The binder covered a largely helical surface of the Mth938-like domain-containing protein, where acidic side chains surrounded a tyrosine and one helix ran out into a loop. Every structure and every effect on binding described here was predicted by computation rather than measured.

Target sequence: MIDSYTFGRIVIDGETYTNDVIIFPNRVKDNWWRKEGHILNPEDLKEVSEESPEVLIVGKGANGRLTVPPETRDYIESQGVDLIVEKSDKATETYNEIKDKKKVVAAFHLTC

The starting design was an antibody Fv: VH: QVQLQESGPGLVKPSETLSLTCTVSGFSVKYYELHWVRQAPGKGLEWLGVIKPFGRTDYNTPFTSRLTISVDTSKNQFSLKLSSVTAADTAVYYCARAYTSALDHWGQGTLVTVSS VL: EIVLTQSPDFQSVTPKEKVTITCRASQSVRNRLHWYQQKPDQSPKLLIKHVSQSVSGIPSRFSGSGSGTDFTLTINSLEAEDAATYYCQQNLNNRLTFGQGTKLEIK

Predicted starting complex, target first:
């Protein structure tokens, strides 16, 4: 469960994270690094594809600066994964709403 | 527009290696599951194997010792090599792309004859 | 290995009739069952995906149904150009298998 989110800070099950994260069903990947800081590439999502979720939520950052290109959307959707892309504050609400209903992975950009 | 096209020699001698290339356009070979399927004359479809995003492969059991599927991302191509061929390997060879587990686009196919 | 068994192997059919082709899987393939049409000297063409989902450019007379292990392709009001071989295919675990094929000929 995501307890709170503010610019540059997310609290998940009582643990505070200040770098970008991926939330898996049974763990949190801290320090999620992307090849291009504000462009999401399929290479950045290799672990997500290995998890085979029903839904991938992408938090674009507080100001929506993380871009999800059409090629990356198609890569994820070609695997049968439903992709939800929202600003990170809305993405936390969506995650908490659906995490108990579906197999969800959520990738968060915490800053811009 | 998604397109796939097979190319390679139409005639291969017994015991040699069959080598085919699939040239694709409209998508990047590195991000999709890409399959080889063959069809012997008058017979049904036989799956050979797949190359998955980021290079992992899986081969149909009868072919595991003879089959190599590879990708060349710089040319946007993927390839098949089948070693030690016999007349039983005479078939039309298809390359195809998977999308949500279905083979949504196929090449035109190329006949490879093992003989002469 | 998941075996797909089609029935019938061959059927001679009259235009405008309703045609059904069945595919039985040796174990559940959930909804990962797809249908292809192959005309003579052509590559296979995706006809129906995920049991019953339509594919762009495929006539509405083609439909699919079933679940689990038993699946059906239906051609409602057959046309002459539908003379072809039809294959079912599963991809539950990334190891594909095809049915043996069903050949339809026009009477």

Numbering runs sequentially along each chain; antibody residues are marked heavy or light, and unmarked residues belong to the target.

The heavy chain made the contacts. In CDR-H1, heavy Y31 lay against P42, E43, E71 and Y75, heavy K30 paired with E43, and heavy Y32 reached D74 and S78. In CDR-H2, heavy P53 and heavy F54 met Y75, while in CDR-H3, heavy Y99 and heavy T100 covered D74, S78 and G80. Each mutant was compared with the parent sequence, meaning the best design up to that point, and only favored mutants replaced it.

Heavy R56→N, heavy Y99→A and heavy T100→S together were strongly disfavored by the calculation. Alanine removed the ring that had rested on D74 and S78, along with its hydrogen bond to D74, and no reliable complex was predicted. That loss was a plausible cause, though it could not be separated from the other swaps.

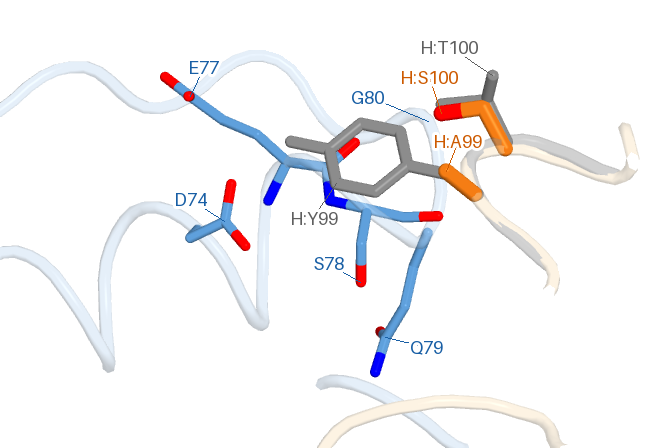
Heavy T100→S and heavy Y99→A are overlaid on the parent pose near D74, S78 and G80, with old side chains gray, new ones orange and target residues blue. Throughout, dashed lines are the polar contacts of just the one model drawn; the text goes by what most predictions agree on, which may be fewer bonds.

The single swap heavy Y32→F made the antibody less likely to bind, by the model. Phenylalanine lay against D74 and S78 but lacked the hydroxyl that had hydrogen-bonded to D74, and heavy Y99 also lost its packing against that aspartate. Either loss could have contributed.

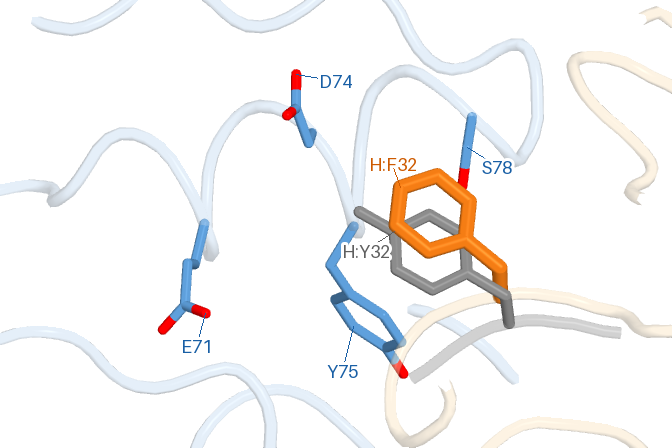
Heavy Y32→F is shown with E71, D74, Y75 and S78.

The calculation heavily disfavored a mutant combining heavy Y31→T, heavy P53→F and heavy R56→K. Its position on the target became uncertain. Threonine was probably too short to cover the tyrosine's patch, and phenylalanine may have crowded Y75 where the compact proline had fitted.

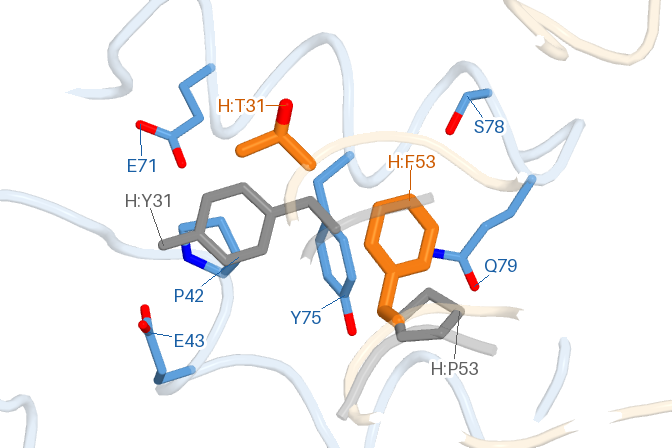
Heavy Y31→T and heavy P53→F are shown near P42, E43, E71 and Y75.

With heavy Y31→A alone, the model made binding far less likely. The tyrosine had spanned P42, E43, E71 and Y75 and hydrogen-bonded to E43; with only a methyl group there, no dependable pose remained. This isolated swap suggested that the ring anchored the antibody across both helical stretches.

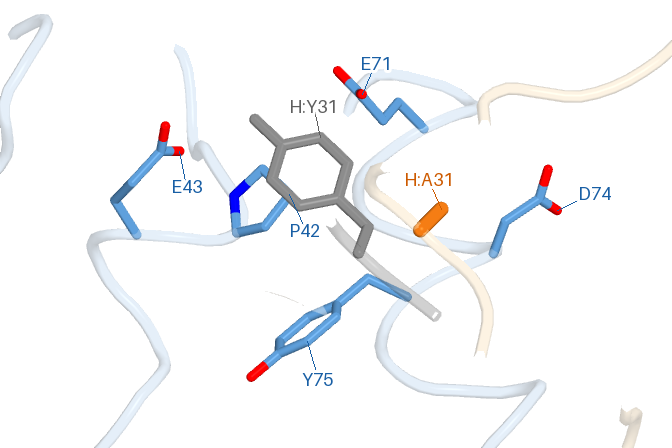
Heavy Y31→A is shown among P42, E43, E71, D74 and Y75.

A mutant carrying heavy S28→N, heavy Y31→M and heavy Y99→L was sharply disfavored and could not be placed with confidence. Methionine and leucine were hydrophobic, but offered neither the flat rings nor the hydroxyls that the tyrosines had presented to E43 and D74. The share of each swap was unresolved.

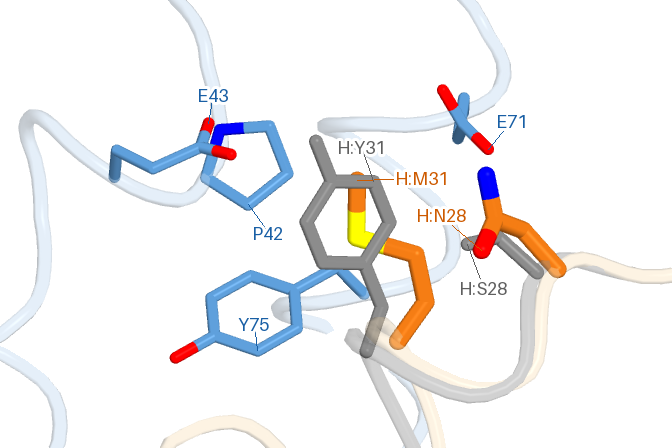
Heavy Y31→M and heavy S28→N are overlaid on the parent pose near P42, E43, E71 and Y75.

Heavy Y32→F, heavy R56→L and heavy Y99→R left the antibody much less likely to bind, by the model. Both tyrosine hydroxyls directed at D74 were gone. Arginine could in principle have paired with that aspartate, but no convincing complex emerged to support the idea.

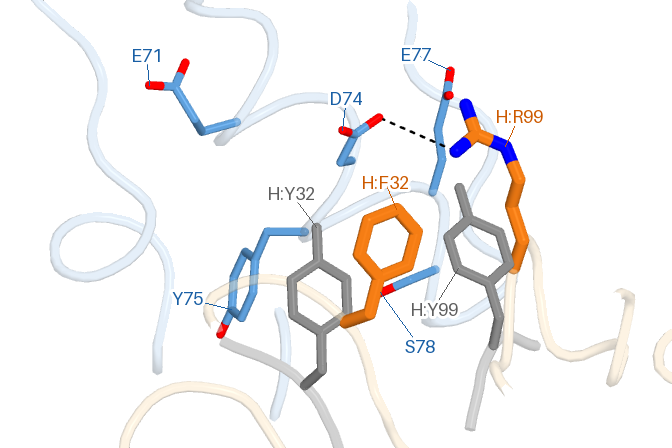
Heavy Y99→R and heavy Y32→F are shown near D74, E77 and S78.

The combination of heavy Y32→F, heavy F54→L and heavy T100→G was disfavored by a wide margin, and its pose was unsettled. Beyond the lost hydroxyl, it gave up an aromatic ring against E43, K46 and Y75 and a side chain beside S78 and G80. Glycine may also have loosened CDR-H3.

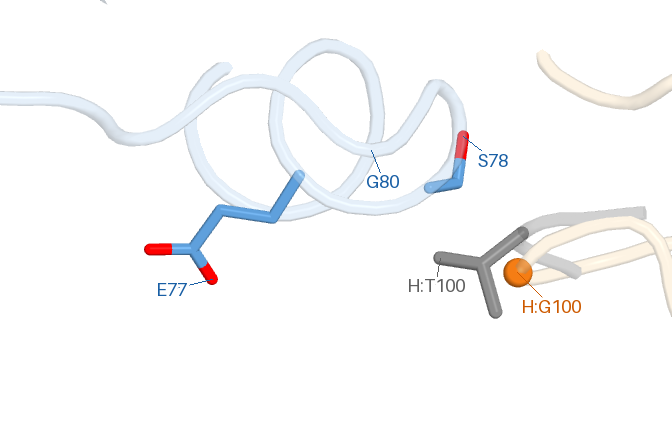
Heavy T100→G is overlaid on the parent pose beside E77, S78 and G80.

On its own, heavy F54→Y made binding far less likely in the model. The phenylalanine had nestled against E43, K46 and Y75, and adding a hydroxyl was enough to leave no reliable pose. The site perhaps lacked room for the oxygen, or buried it without a hydrogen-bond partner.

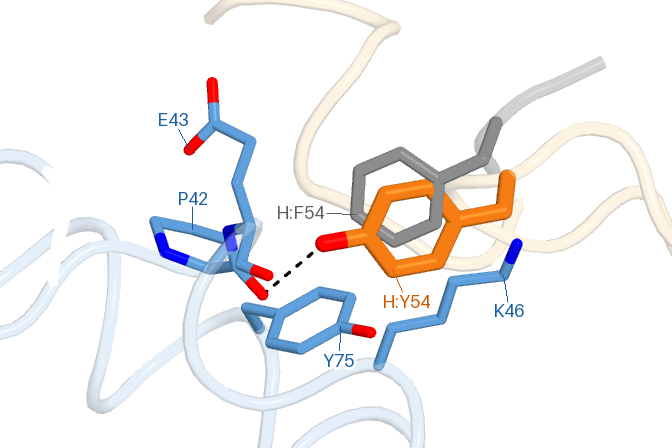
Heavy F54→Y is shown with P42, E43, K46 and Y75.

When heavy F54→Y came with heavy Y99→E and heavy T100→Q, the calculation strongly disfavored the mutant and found no trustworthy arrangement. The first swap could have sufficed, although glutamate also put a negative charge where the tyrosine had faced acidic D74.

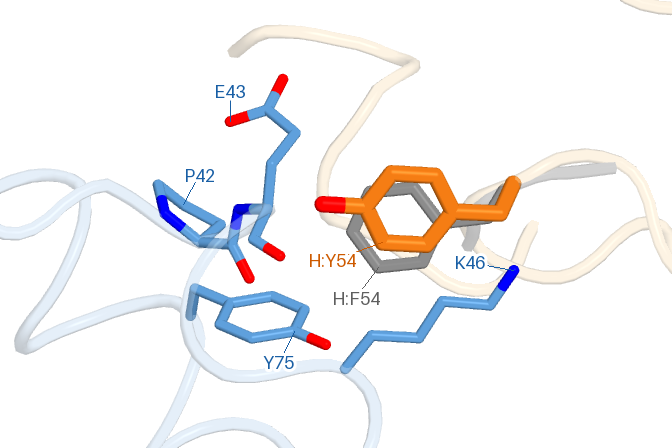
Heavy F54→Y is overlaid on the parent pose near P42, E43, K46 and Y75.

Heavy S28→K, in CDR-H1, made the antibody far more likely to bind, by the model. Serine had only grazed E71, whereas lysine lay along it and formed a salt bridge. Length and positive charge apparently recruited an underused glutamate without sacrificing any aromatic contact. This mutant became the parent sequence.

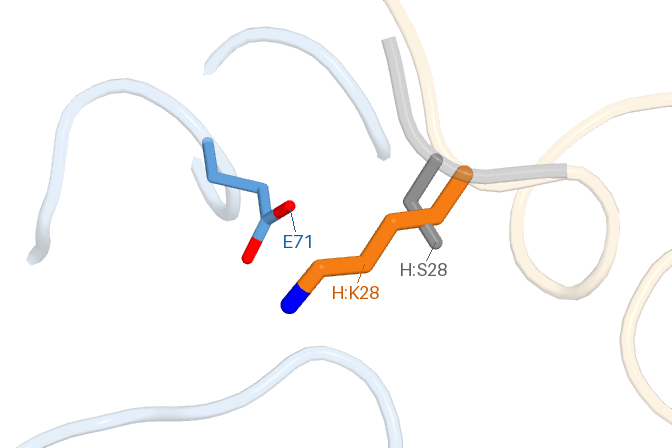
Heavy S28→K is shown beside E71.

The calculation was essentially indifferent to heavy D58→N, heavy T100→N and light N93→D, which were not retained. Heavy N100 kept the hydrogen bond to S78 and the contact with G80; because that bond joined backbone to backbone, it did not require threonine. The other two positions had no consistent target contact before or after.

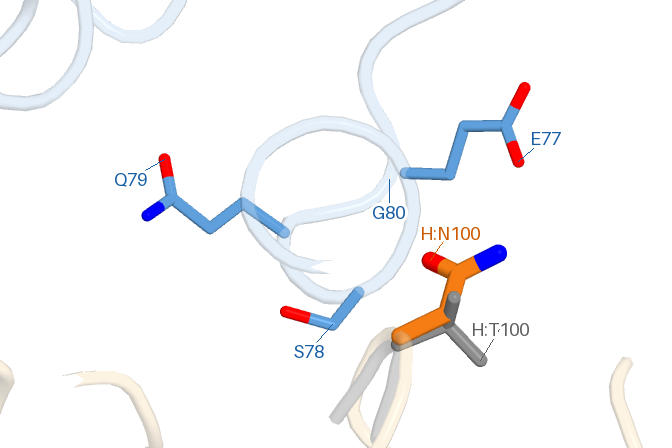
Heavy T100→N is shown with E77, S78, Q79 and G80.

Three adjacent swaps, heavy K30→L, heavy Y31→R and heavy Y32→L, were strongly disfavored. They stripped CDR-H1 of its salt bridge to E43 and both tyrosine rings, leaving the complex ill defined. In this company, an arginine near the target's glutamates did not make up the loss.

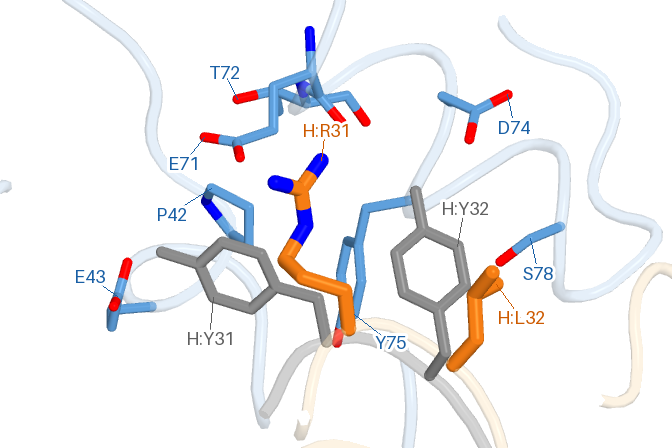
Heavy Y31→R and heavy Y32→L are overlaid on the parent pose near E43, E71, D74 and Y75.

By the model, a mutant with heavy Y31→P, heavy P53→V and heavy Y99→T was far less likely to bind. It altered both the cover over Y75 and the contacts at D74 and S78, and gave no credible pose. Losing the rings was a likely reason, and the new proline may have distorted CDR-H1.

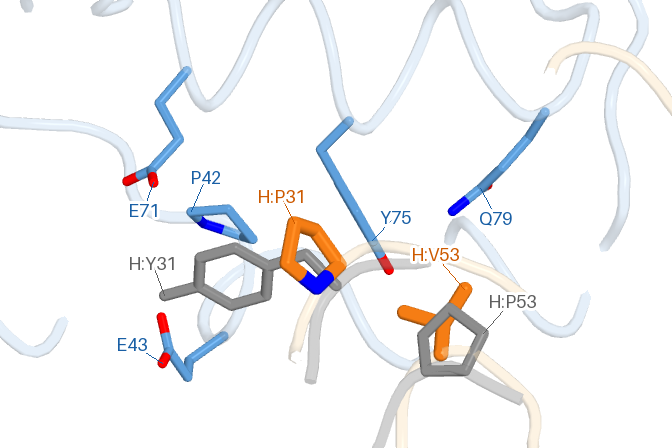
Heavy Y31→P and heavy P53→V are overlaid on the parent pose near P42, E43, E71 and Y75.

Heavy E33→I, heavy L103→F and light R30→S were together favored by the calculation, and all entered the parent sequence. The isoleucine brushed Q79, where glutamate had made no lasting contact; the other positions, in CDR-H3 and CDR-L1, stayed out of the interface. Removing a negative charge near an acidic surface may have helped, but the contacts did not explain the gain.

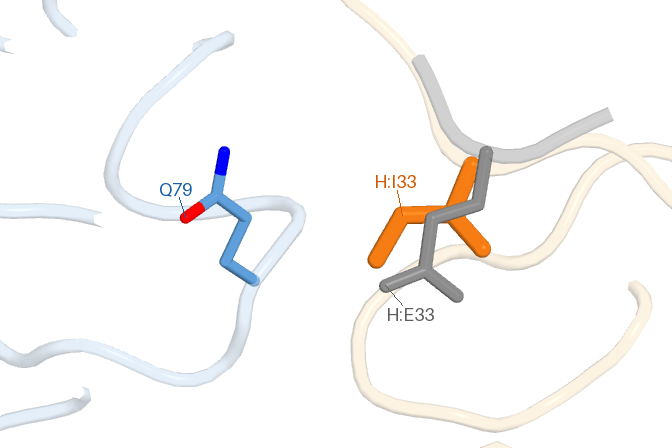
Heavy E33→I is shown beside Q79.

With heavy K30→L, heavy T100→N and light V55→A, binding became more likely, by the model, and these swaps were carried forward. Leucine gave up the salt bridge to E43, asparagine preserved the S78 backbone bond and the G80 contact, and light A55 in CDR-L2 made no regular contact. The bridge thus appeared dispensable here, though no new contact accounted for the improvement.

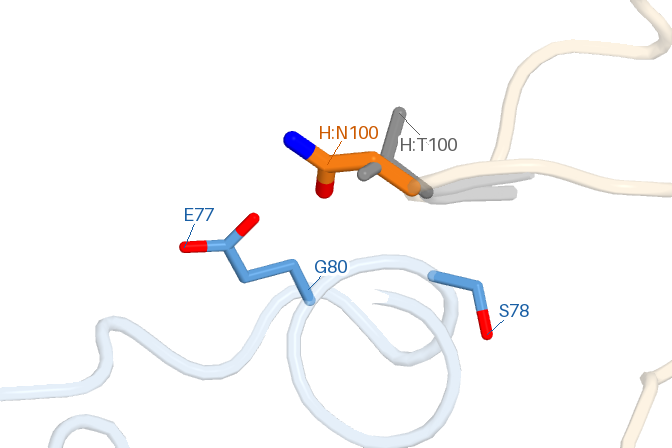
Heavy T100→N is shown with E77, S78 and G80.

The calculation strongly disfavored heavy I33→L, heavy N100→S and heavy S101→G in combination. Leucine still brushed Q79 and serine kept the backbone bond, but the packing against G80 disappeared, as did that of heavy Y99 against D74. Glycine, which just grazed S78, may have made CDR-H3 too pliable, although no single swap could be blamed.

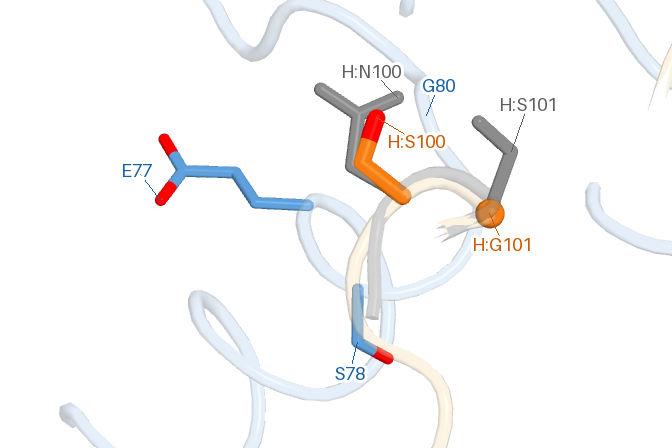
Heavy N100→S and heavy S101→G are shown with E77, S78 and G80.

Heavy Y99→F left the antibody about as likely to bind, by the model, and the parent sequence kept its tyrosine. The ring still lay against D74, E77 and S78, although both its own hydrogen bond to D74 and that of heavy Y32 were lost. Ring packing therefore seemed to matter more than these bonds, and the earlier cost of heavy Y32→F may have come from disturbing that packing.

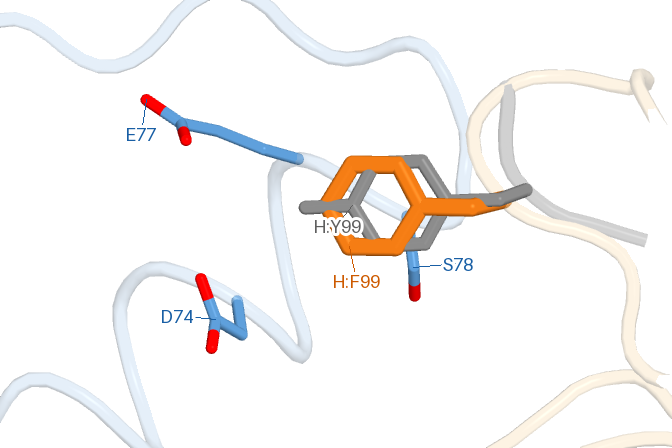
Heavy Y99→F is shown with D74, E77 and S78.

The best design overall carried heavy S28→K, heavy K30→L, heavy E33→I, heavy T100→N, heavy L103→F, light R30→S and light V55→A. Its interface was confidently predicted, and by the model it was far more likely to bind than the starting antibody.

Final sequence: VH: QVQLQESGPGLVKPSETLSLTCTVSGFKVLYYILHWVRQAPGKGLEWLGVIKPFGRTDYNTPFTSRLTISVDTSKNQFSLKLSSVTAADTAVYYCARAYNSAFDHWGQGTLVTVSS VL: EIVLTQSPDFQSVTPKEKVTITCRASQSVSNRLHWYQQKPDQSPKLLIKHVSQSASGIPSRFSGSGSGTDFTLTINSLEAEDAATYYCQQNLNNRLTFGQGTKLEIK

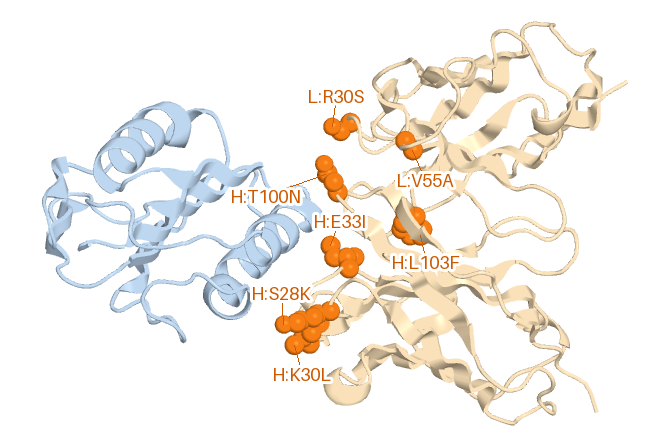
The whole final complex is shown with the target pale blue, the binder pale orange and side chains that differ from the start as orange spheres.

On this target, the predictions favored an aromatic core with a well-placed positive charge beside it. That meant tyrosine at heavy 31 across P42, E43, E71 and Y75, phenylalanine at heavy 54 against P42, E43, K46 and Y75, and lysine at heavy 28 to pair with E71. Heavy P53 also covered Y75, but was never changed alone. Toward D74 and S78, tyrosine was preferred at heavy 32, while either tyrosine or phenylalanine served at heavy 99. At heavy 100, threonine or asparagine maintained the backbone bond to S78 and the contact with G80.

The predictions argued against trimming heavy Y31, adding a hydroxyl to heavy F54 or removing one from heavy Y32. Nonaromatic residues at heavy 99, serine or glycine at heavy 100, and glycine at heavy 101 appeared only in disfavored mutants, although always alongside other swaps.